# A nanobody against a Chitinophagaceae DNA-binding protein

The target, a DNA-binding protein from Chitinophagaceae: MCKFITVALAAMITSFSVSAQTKITPDEAAKHIGDSVIVCGKIFGGRYFDKGENKITLLNMGAAYPQSPLTIVIEEAGRKNFTLKPEEFYTDKEVCISGVIKEFKGKPQIIVAKEADIVVKK

The starting nanobody, numbered sequentially along the chain: EVKLVESGGGLVQPGGSLRLSCAASGSISSLMAVGWYRQTPGKQRDLVADIIGDFIESYGDSVKGRFTISRDNTKNTVYLQMNSLKPEDTAVYYCYGASEDNPDYWGQGTQVTVSS

Predicted starting complex, target first:
Amino acid sequence: MCKFITVALAAMITSFSVSAQTKITPDEAAKHIGDSVIVCGKIFGGRYFDKGENKITLLNMGAAYPQSPLTIVIEEAGRKNFTLKPEEFYTDKEVCISGVIKEFKGKPQIIVAKEADIVVKK
Amino acid sequence: EVKLVESGGGLVQPGGSLRLSCAASGSISSLMAVGWYRQTPGKQRDLVADIIGDFIESYGDSVKGRFTISRDNTKNTVYLQMNSLKPEDTAVYYCYGASEDNPDYWGQGTQVTVSS
């Protein structure tokens, strides 16, 4: 005597399309501390600082230094994942950058670890 | 164009303190990095301390915990506070600055001598 009970009720997730990242301008960065965003705007310049023990690449997004509302940070470990010199290549280009906005000493920044996180518009 | 002029060097006894100042002729707020190097005869310039942007401070191993770098944009000046000075700190101290797209700027140096 066999009784087969077919129970096939998997109330599957429906929280899809809700995962779209917020797209912002560099001037809005301070309102999005801790958020994962896509920020689009112009890179006005940057420098690779390799003379001290803290080697770092900085790009200024939205305005030239020191008025830049958002700093793009490429740590030394991440710089090896770039096939180009970011501070030379991205200067004066419109880009979109995906990442989490952090705050350091009152200034918004995004740490970028790879070229794929910076997309040149056009 | 930025000109950098150091002051505050001199002779000091071991264990003493000095404060170096670096006055800029242009706005130091336009510089992405400011710092201090030192050089003894026959050697390359060594990093003493720098500030990159508003937030990254670095120190040479031999000065960490004894020296403090700071910048005051309202006074257009970079400082190096040197405490617990040792004879090994004897050198010419150079202020430097880096802009976004220009060559680095260097002061002419100030002598610091730590000797009894």

All structures and binding outcomes here are computed predictions, and none comes from an experiment.

## The CDR3 edge

Binder N102 only grazes target R47. What does N102S do to predicted affinity? It leaves it about unchanged, so the starting design remains the incumbent, the best so far. Serine grazes R47 too, suggesting that this side chain contributes little.

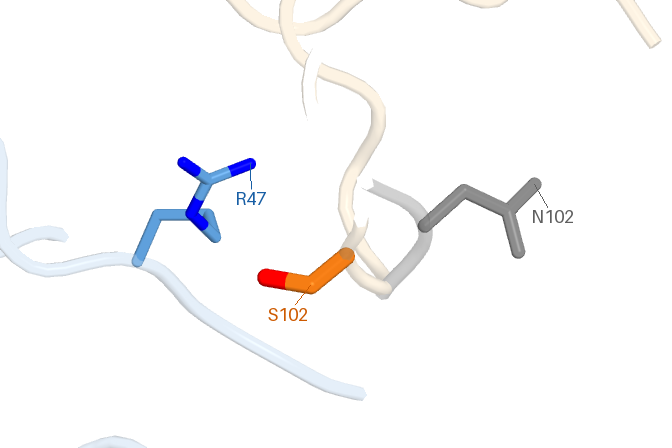
N102S beside target R47, with old side chains gray, new ones orange and target residues blue. In every panel, a dashed line is a polar contact in that particular model; some don't hold up in repeat predictions, and the text doesn't count them.

## Around target F49

Binder I52 rests against target F49 and I56, while binder S58 skims target E53 and N54. Is modelled binding stronger or weaker with I52L+S58T? Weaker. T58 settles against N54, but L52 keeps only F49. Isoleucine's branching may fit this hydrophobic patch better, though either change could be responsible.

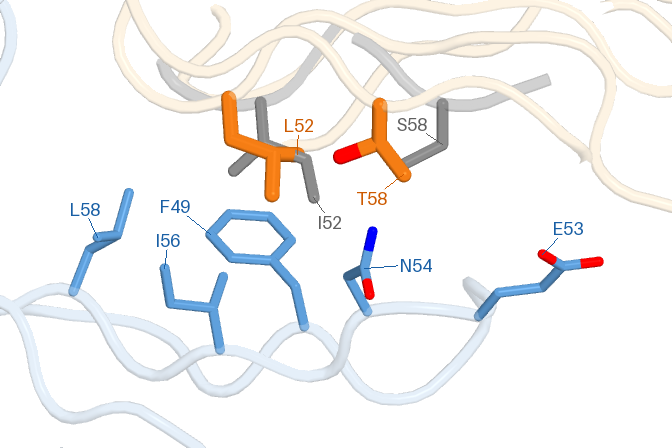
I52L+S58T with target F49, N54 and I56.

Near I52 in CDR2, binder G53 and Y59 lightly touch target Y65 and E53, respectively. Is the binder improved by I52Y+G53L+Y59I? It appears not; predicted binding worsens greatly, and no reliable pose emerges. Extra bulk at 52 and 53 may crowd the interface.

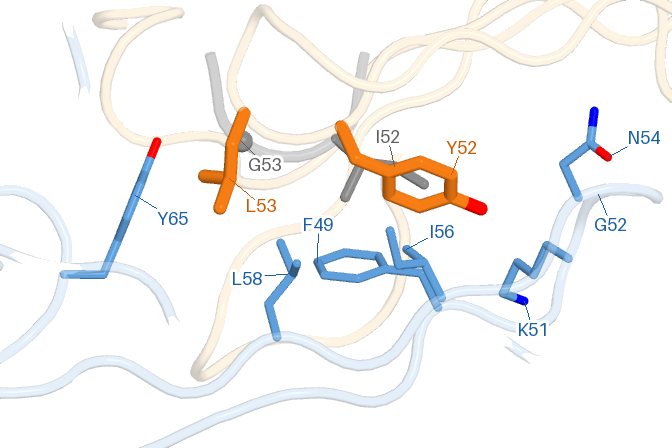
I52Y and G53L near target F49, I56 and Y65.

Binder A33 sits against target F49, and binder D54 forms a salt bridge with target K107. Does the modelled hold differ with A33L+D54R? Yes, it loses hold badly, leaving no trustworthy placement. Leucine may not fit, and arginine brings positive charge toward a lysine; either could suffice.

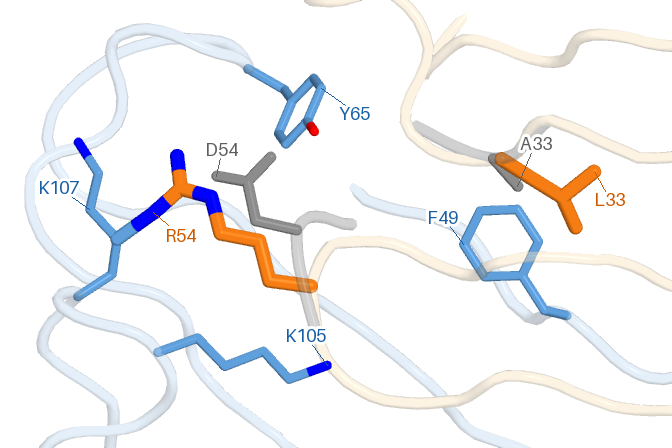
A33L+D54R near target F49, K105 and K107.

What does A33R+S58F, replacing that alanine on target F49 and the serine skimming target N54, do to predicted affinity? It lowers it sharply. Without a dependable pose, crowding by these larger residues is only a guess.

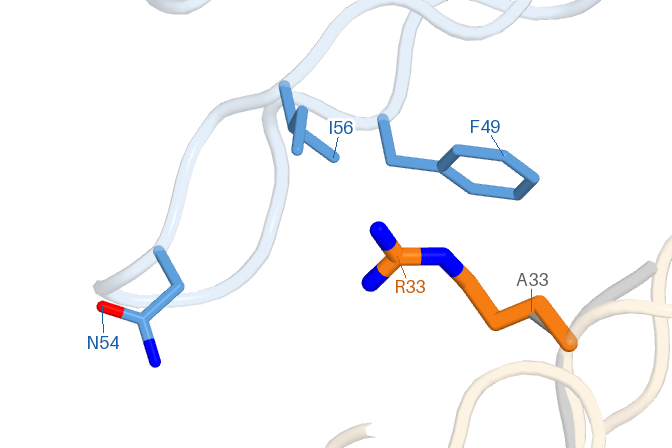
A33R laid onto the earlier design's pose, near target F49, N54 and I56.

Binder M32 in CDR1 nestles among target R47, F49, L58 and Y65. Is computed binding stronger or weaker with M32N? Far weaker, with no convincing pose. This lone change suggests that a short, polar amide cannot replace methionine's flexible, oily reach.

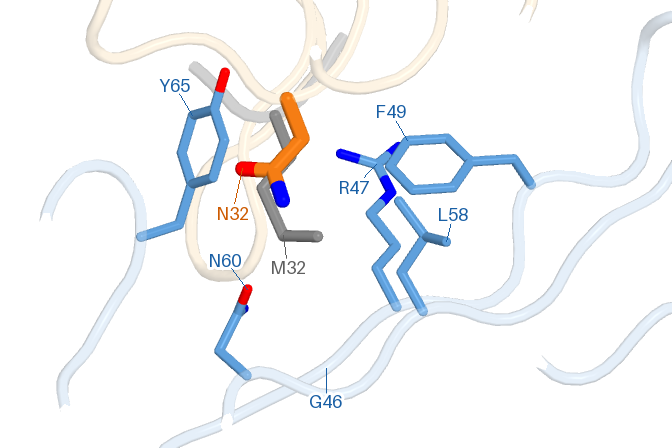
M32N among target R47, F49, L58 and Y65.

Besides M32 in that pocket, binder Y59 brushes target E53, and binder S99 hydrogen-bonds through backbone to target R47. Is the binder improved by M32F+Y59R+S99A? It appears not; predicted binding worsens. F32 keeps methionine's partners and adds target G46, while R59 and A99 behave like their predecessors. However, binder L47, I52 and F55 lose contacts, perhaps because the rigid ring shifts the fit.

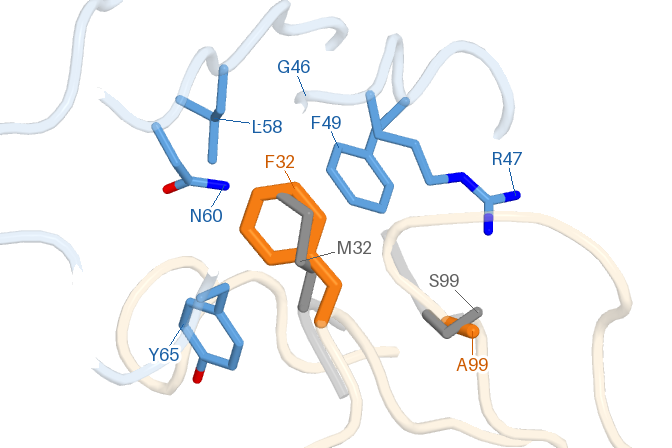
M32F and S99A with target G46, R47, F49, L58 and Y65.

## CDR2 and target N54

Binder S58 makes only glancing contact with target E53 and N54. Does the modelled hold differ with S58N? Yes, it holds on better, and this variant becomes the incumbent. N58 lies against target G52 and N54, hydrogen-bonding to N54's backbone and side chain. An amide both donates and accepts hydrogen bonds, which probably suits this polar loop; the earlier threonine touched it without such bonds.

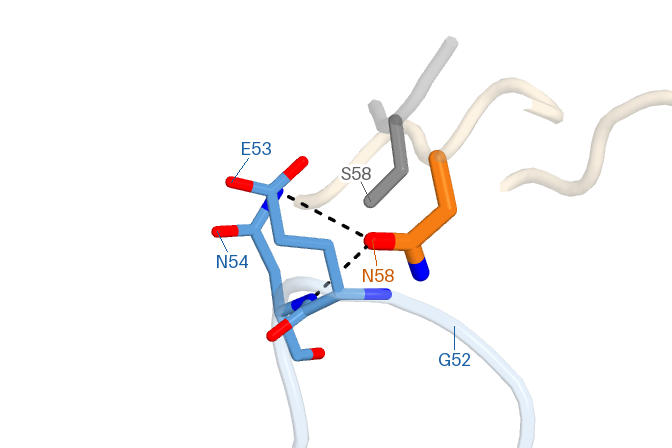
S58N beside target G52, E53 and N54.

In the incumbent, binder F55 leans on target L58 and F104. What does F55P do to predicted affinity? It lowers it. Proline touches target F104 and K105 but misses L58, so reduced hydrophobic cover or a constrained backbone may be the cost.

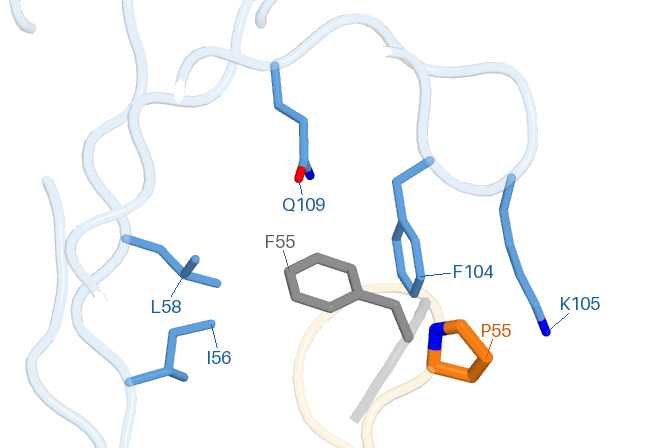
F55P near target L58, F104 and K105.

Binder I56 contacts target N54 and I56, and binder E57 makes a backbone hydrogen bond to target N54. Is computed binding stronger or weaker with I56L+E57I? Stronger, and both changes join the incumbent. L56 keeps the same partners, I57 merely brushes N54, and binder F55 gains target Q109. These contacts do not clearly explain the gain.

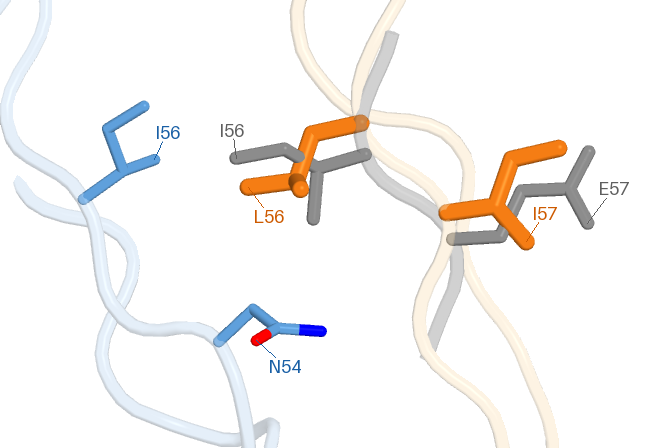
I56L+E57I beside target N54 and I56.

## Around target Y65 and R47

Binder S30 and L31 graze target Y65, with S30 also near target P66, while binder P103 has no lasting partner. Is the binder improved by S30F+L31F+P103K? It appears so in the prediction, and all three are carried forward. F30 still only grazes Y65, but backbone hydrogen bonds now link F31 to Y65 and K103 to target R47. Others link binder D54 to target K105 and binder I57 to target N54, and binder S29 meets P66. The loops may sit better overall, though no single change can claim credit.

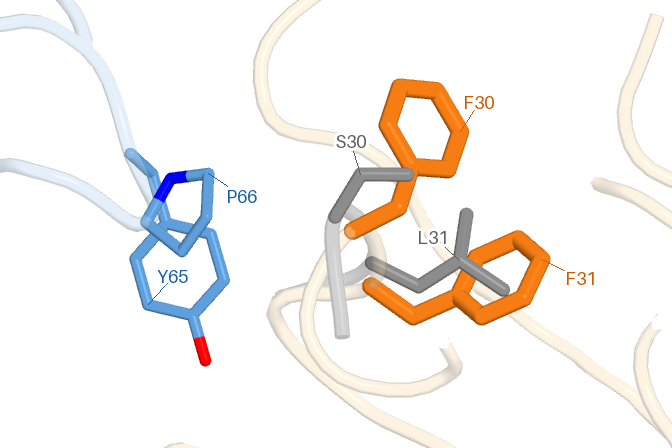
S30F and L31F beside target Y65 and P66.

With binder S29 against target P66 and binder D54 bonded through backbone to target K105, does the modelled hold differ with S29D+D54Q? Not really; it is about the same, and the incumbent stays. Both contacts survive, suggesting that the negative charge at 54 is dispensable here.

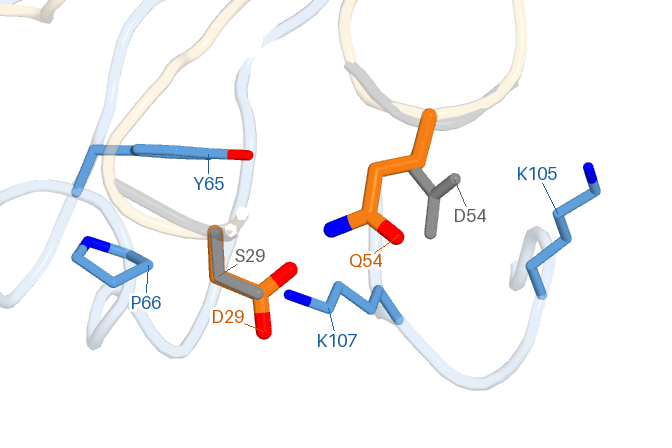
S29D+D54Q near target P66, K105 and K107.

Binder E100 touches target G45, A64 and Y65, hydrogen-bonding to target N60 and the Y65 backbone; binder K103 has its backbone bond to target R47. What does E100Y+K103Y do to predicted affinity? It lowers it. Y103 preserves its bond, whereas Y100 trades G45 for target F44 and loses glutamate's hydrogen bonds, a plausible cause.

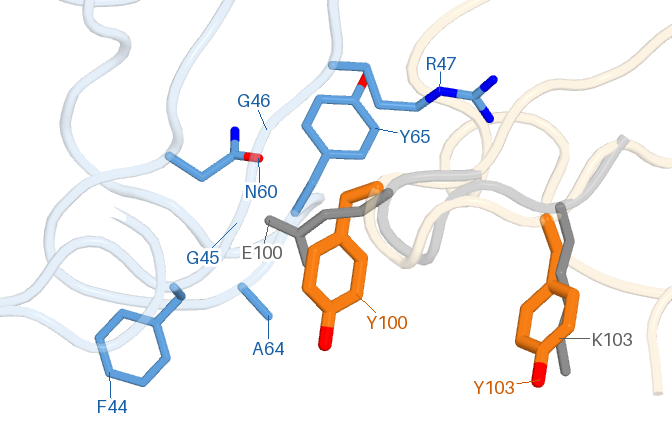
E100Y+K103Y with target F44, R47, N60 and Y65.

## Across the target's strands

Binder A33 still abuts target F49, and binder G53 just reaches target L58. Is computed binding stronger or weaker with A33W+G53Y? Far weaker. W33 spreads over target R47, F49 and K51, while Y53 meets target F49, L58 and Y65 and hydrogen-bonds to N60. Yet binder M32 loses target L58, and binder I52 loses target I56. The rings probably displace packing that matters more than their new contacts.

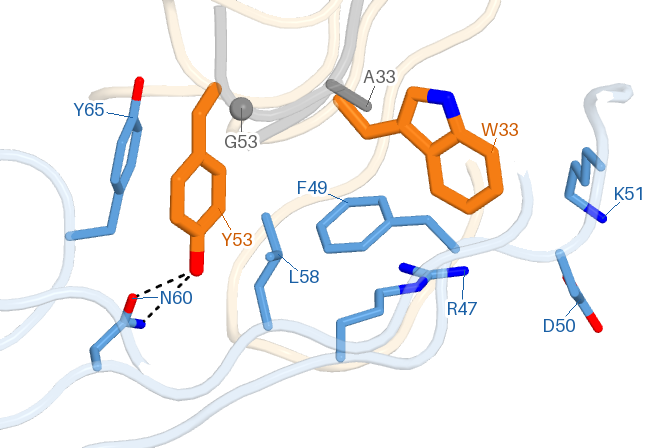
A33W+G53Y among target R47, F49, K51, L58 and Y65.

Binder F30 skims target Y65, binder M32 fills its pocket, and binder E100 bonds to target N60 and Y65. Is the binder improved by F30S+M32Q+E100Q? It appears not; predicted binding worsens. S30 remains peripheral, and Q100 retains glutamate's contacts. Q32 gains a hydrogen bond to N60 but loses target R47. Polarity at 32 may again be costly, though this trial cannot isolate it.

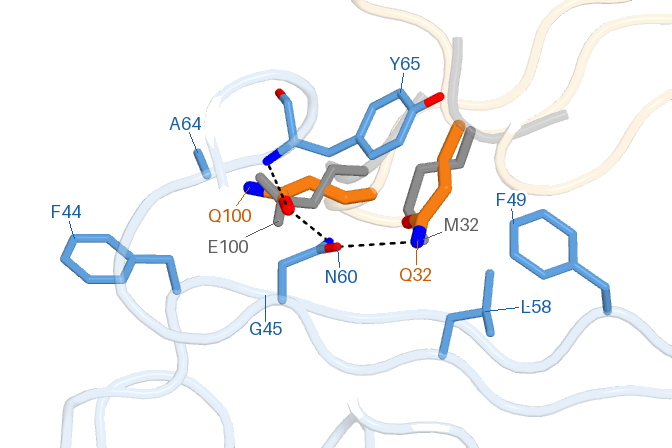
M32Q and E100Q near target F49, L58, N60 and Y65.

Binder F31 and D54 make backbone bonds to target Y65 and K105, respectively, and binder A98 lightly touches target R47 and F49. Does the modelled hold differ with F31K+D54S+A98L? Yes, it loses hold severely, and no credible pose remains. Leucine may overfill the space at 98, but the cause is unresolved.

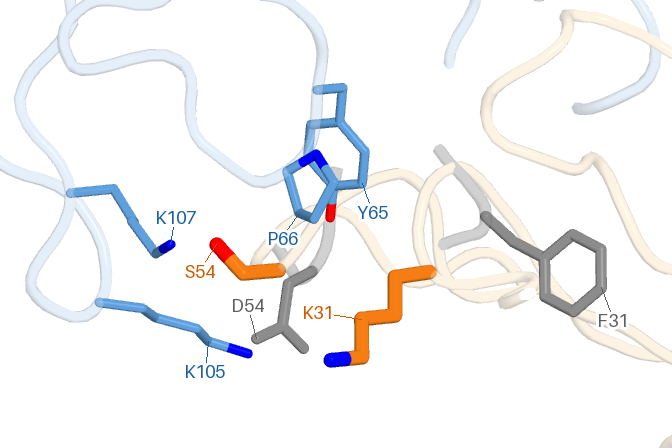
F31K and D54S near target Y65, P66 and K105.

## The whole interface

The best design carries S30F+L31F+I56L+E57I+S58N+P103K and is predicted to bind far better than the start: EVKLVESGGGLVQPGGSLRLSCAASGSISFFMAVGWYRQTPGKQRDLVADIIGDFLINYGDSVKGRFTISRDNTKNTVYLQMNSLKPEDTAVYYCYGASEDNKDYWGQGTQVTVSS

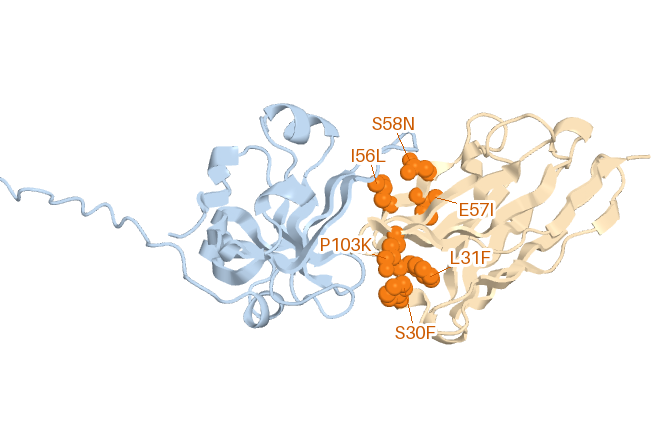
The final complex, with the target pale blue, the binder pale orange and changed side chains as orange spheres.

The predictions favor a snug hydrophobic center on target F49, I56, L58 and Y65, supplied by binder M32, A33, I52, F55 and L56. Position 32 fares best as methionine and worst as asparagine, and 55 prefers phenylalanine to proline. Keep 33 and 53 small: every variant enlarging them fares far worse, although always alongside other changes.

Around that center, the predictions favor polar partners: asparagine at binder 58 for target N54, a hydrogen-bonding side chain like glutamate at 100 for target N60 and Y65, and D104 for a salt bridge with target R47. Backbone bonds at 31, 54, 57, 99 and 103 complete the fit, while 29, 54 and 102 tolerate some polar swaps. Avoid bulk that adds contacts at the expense of the central packing.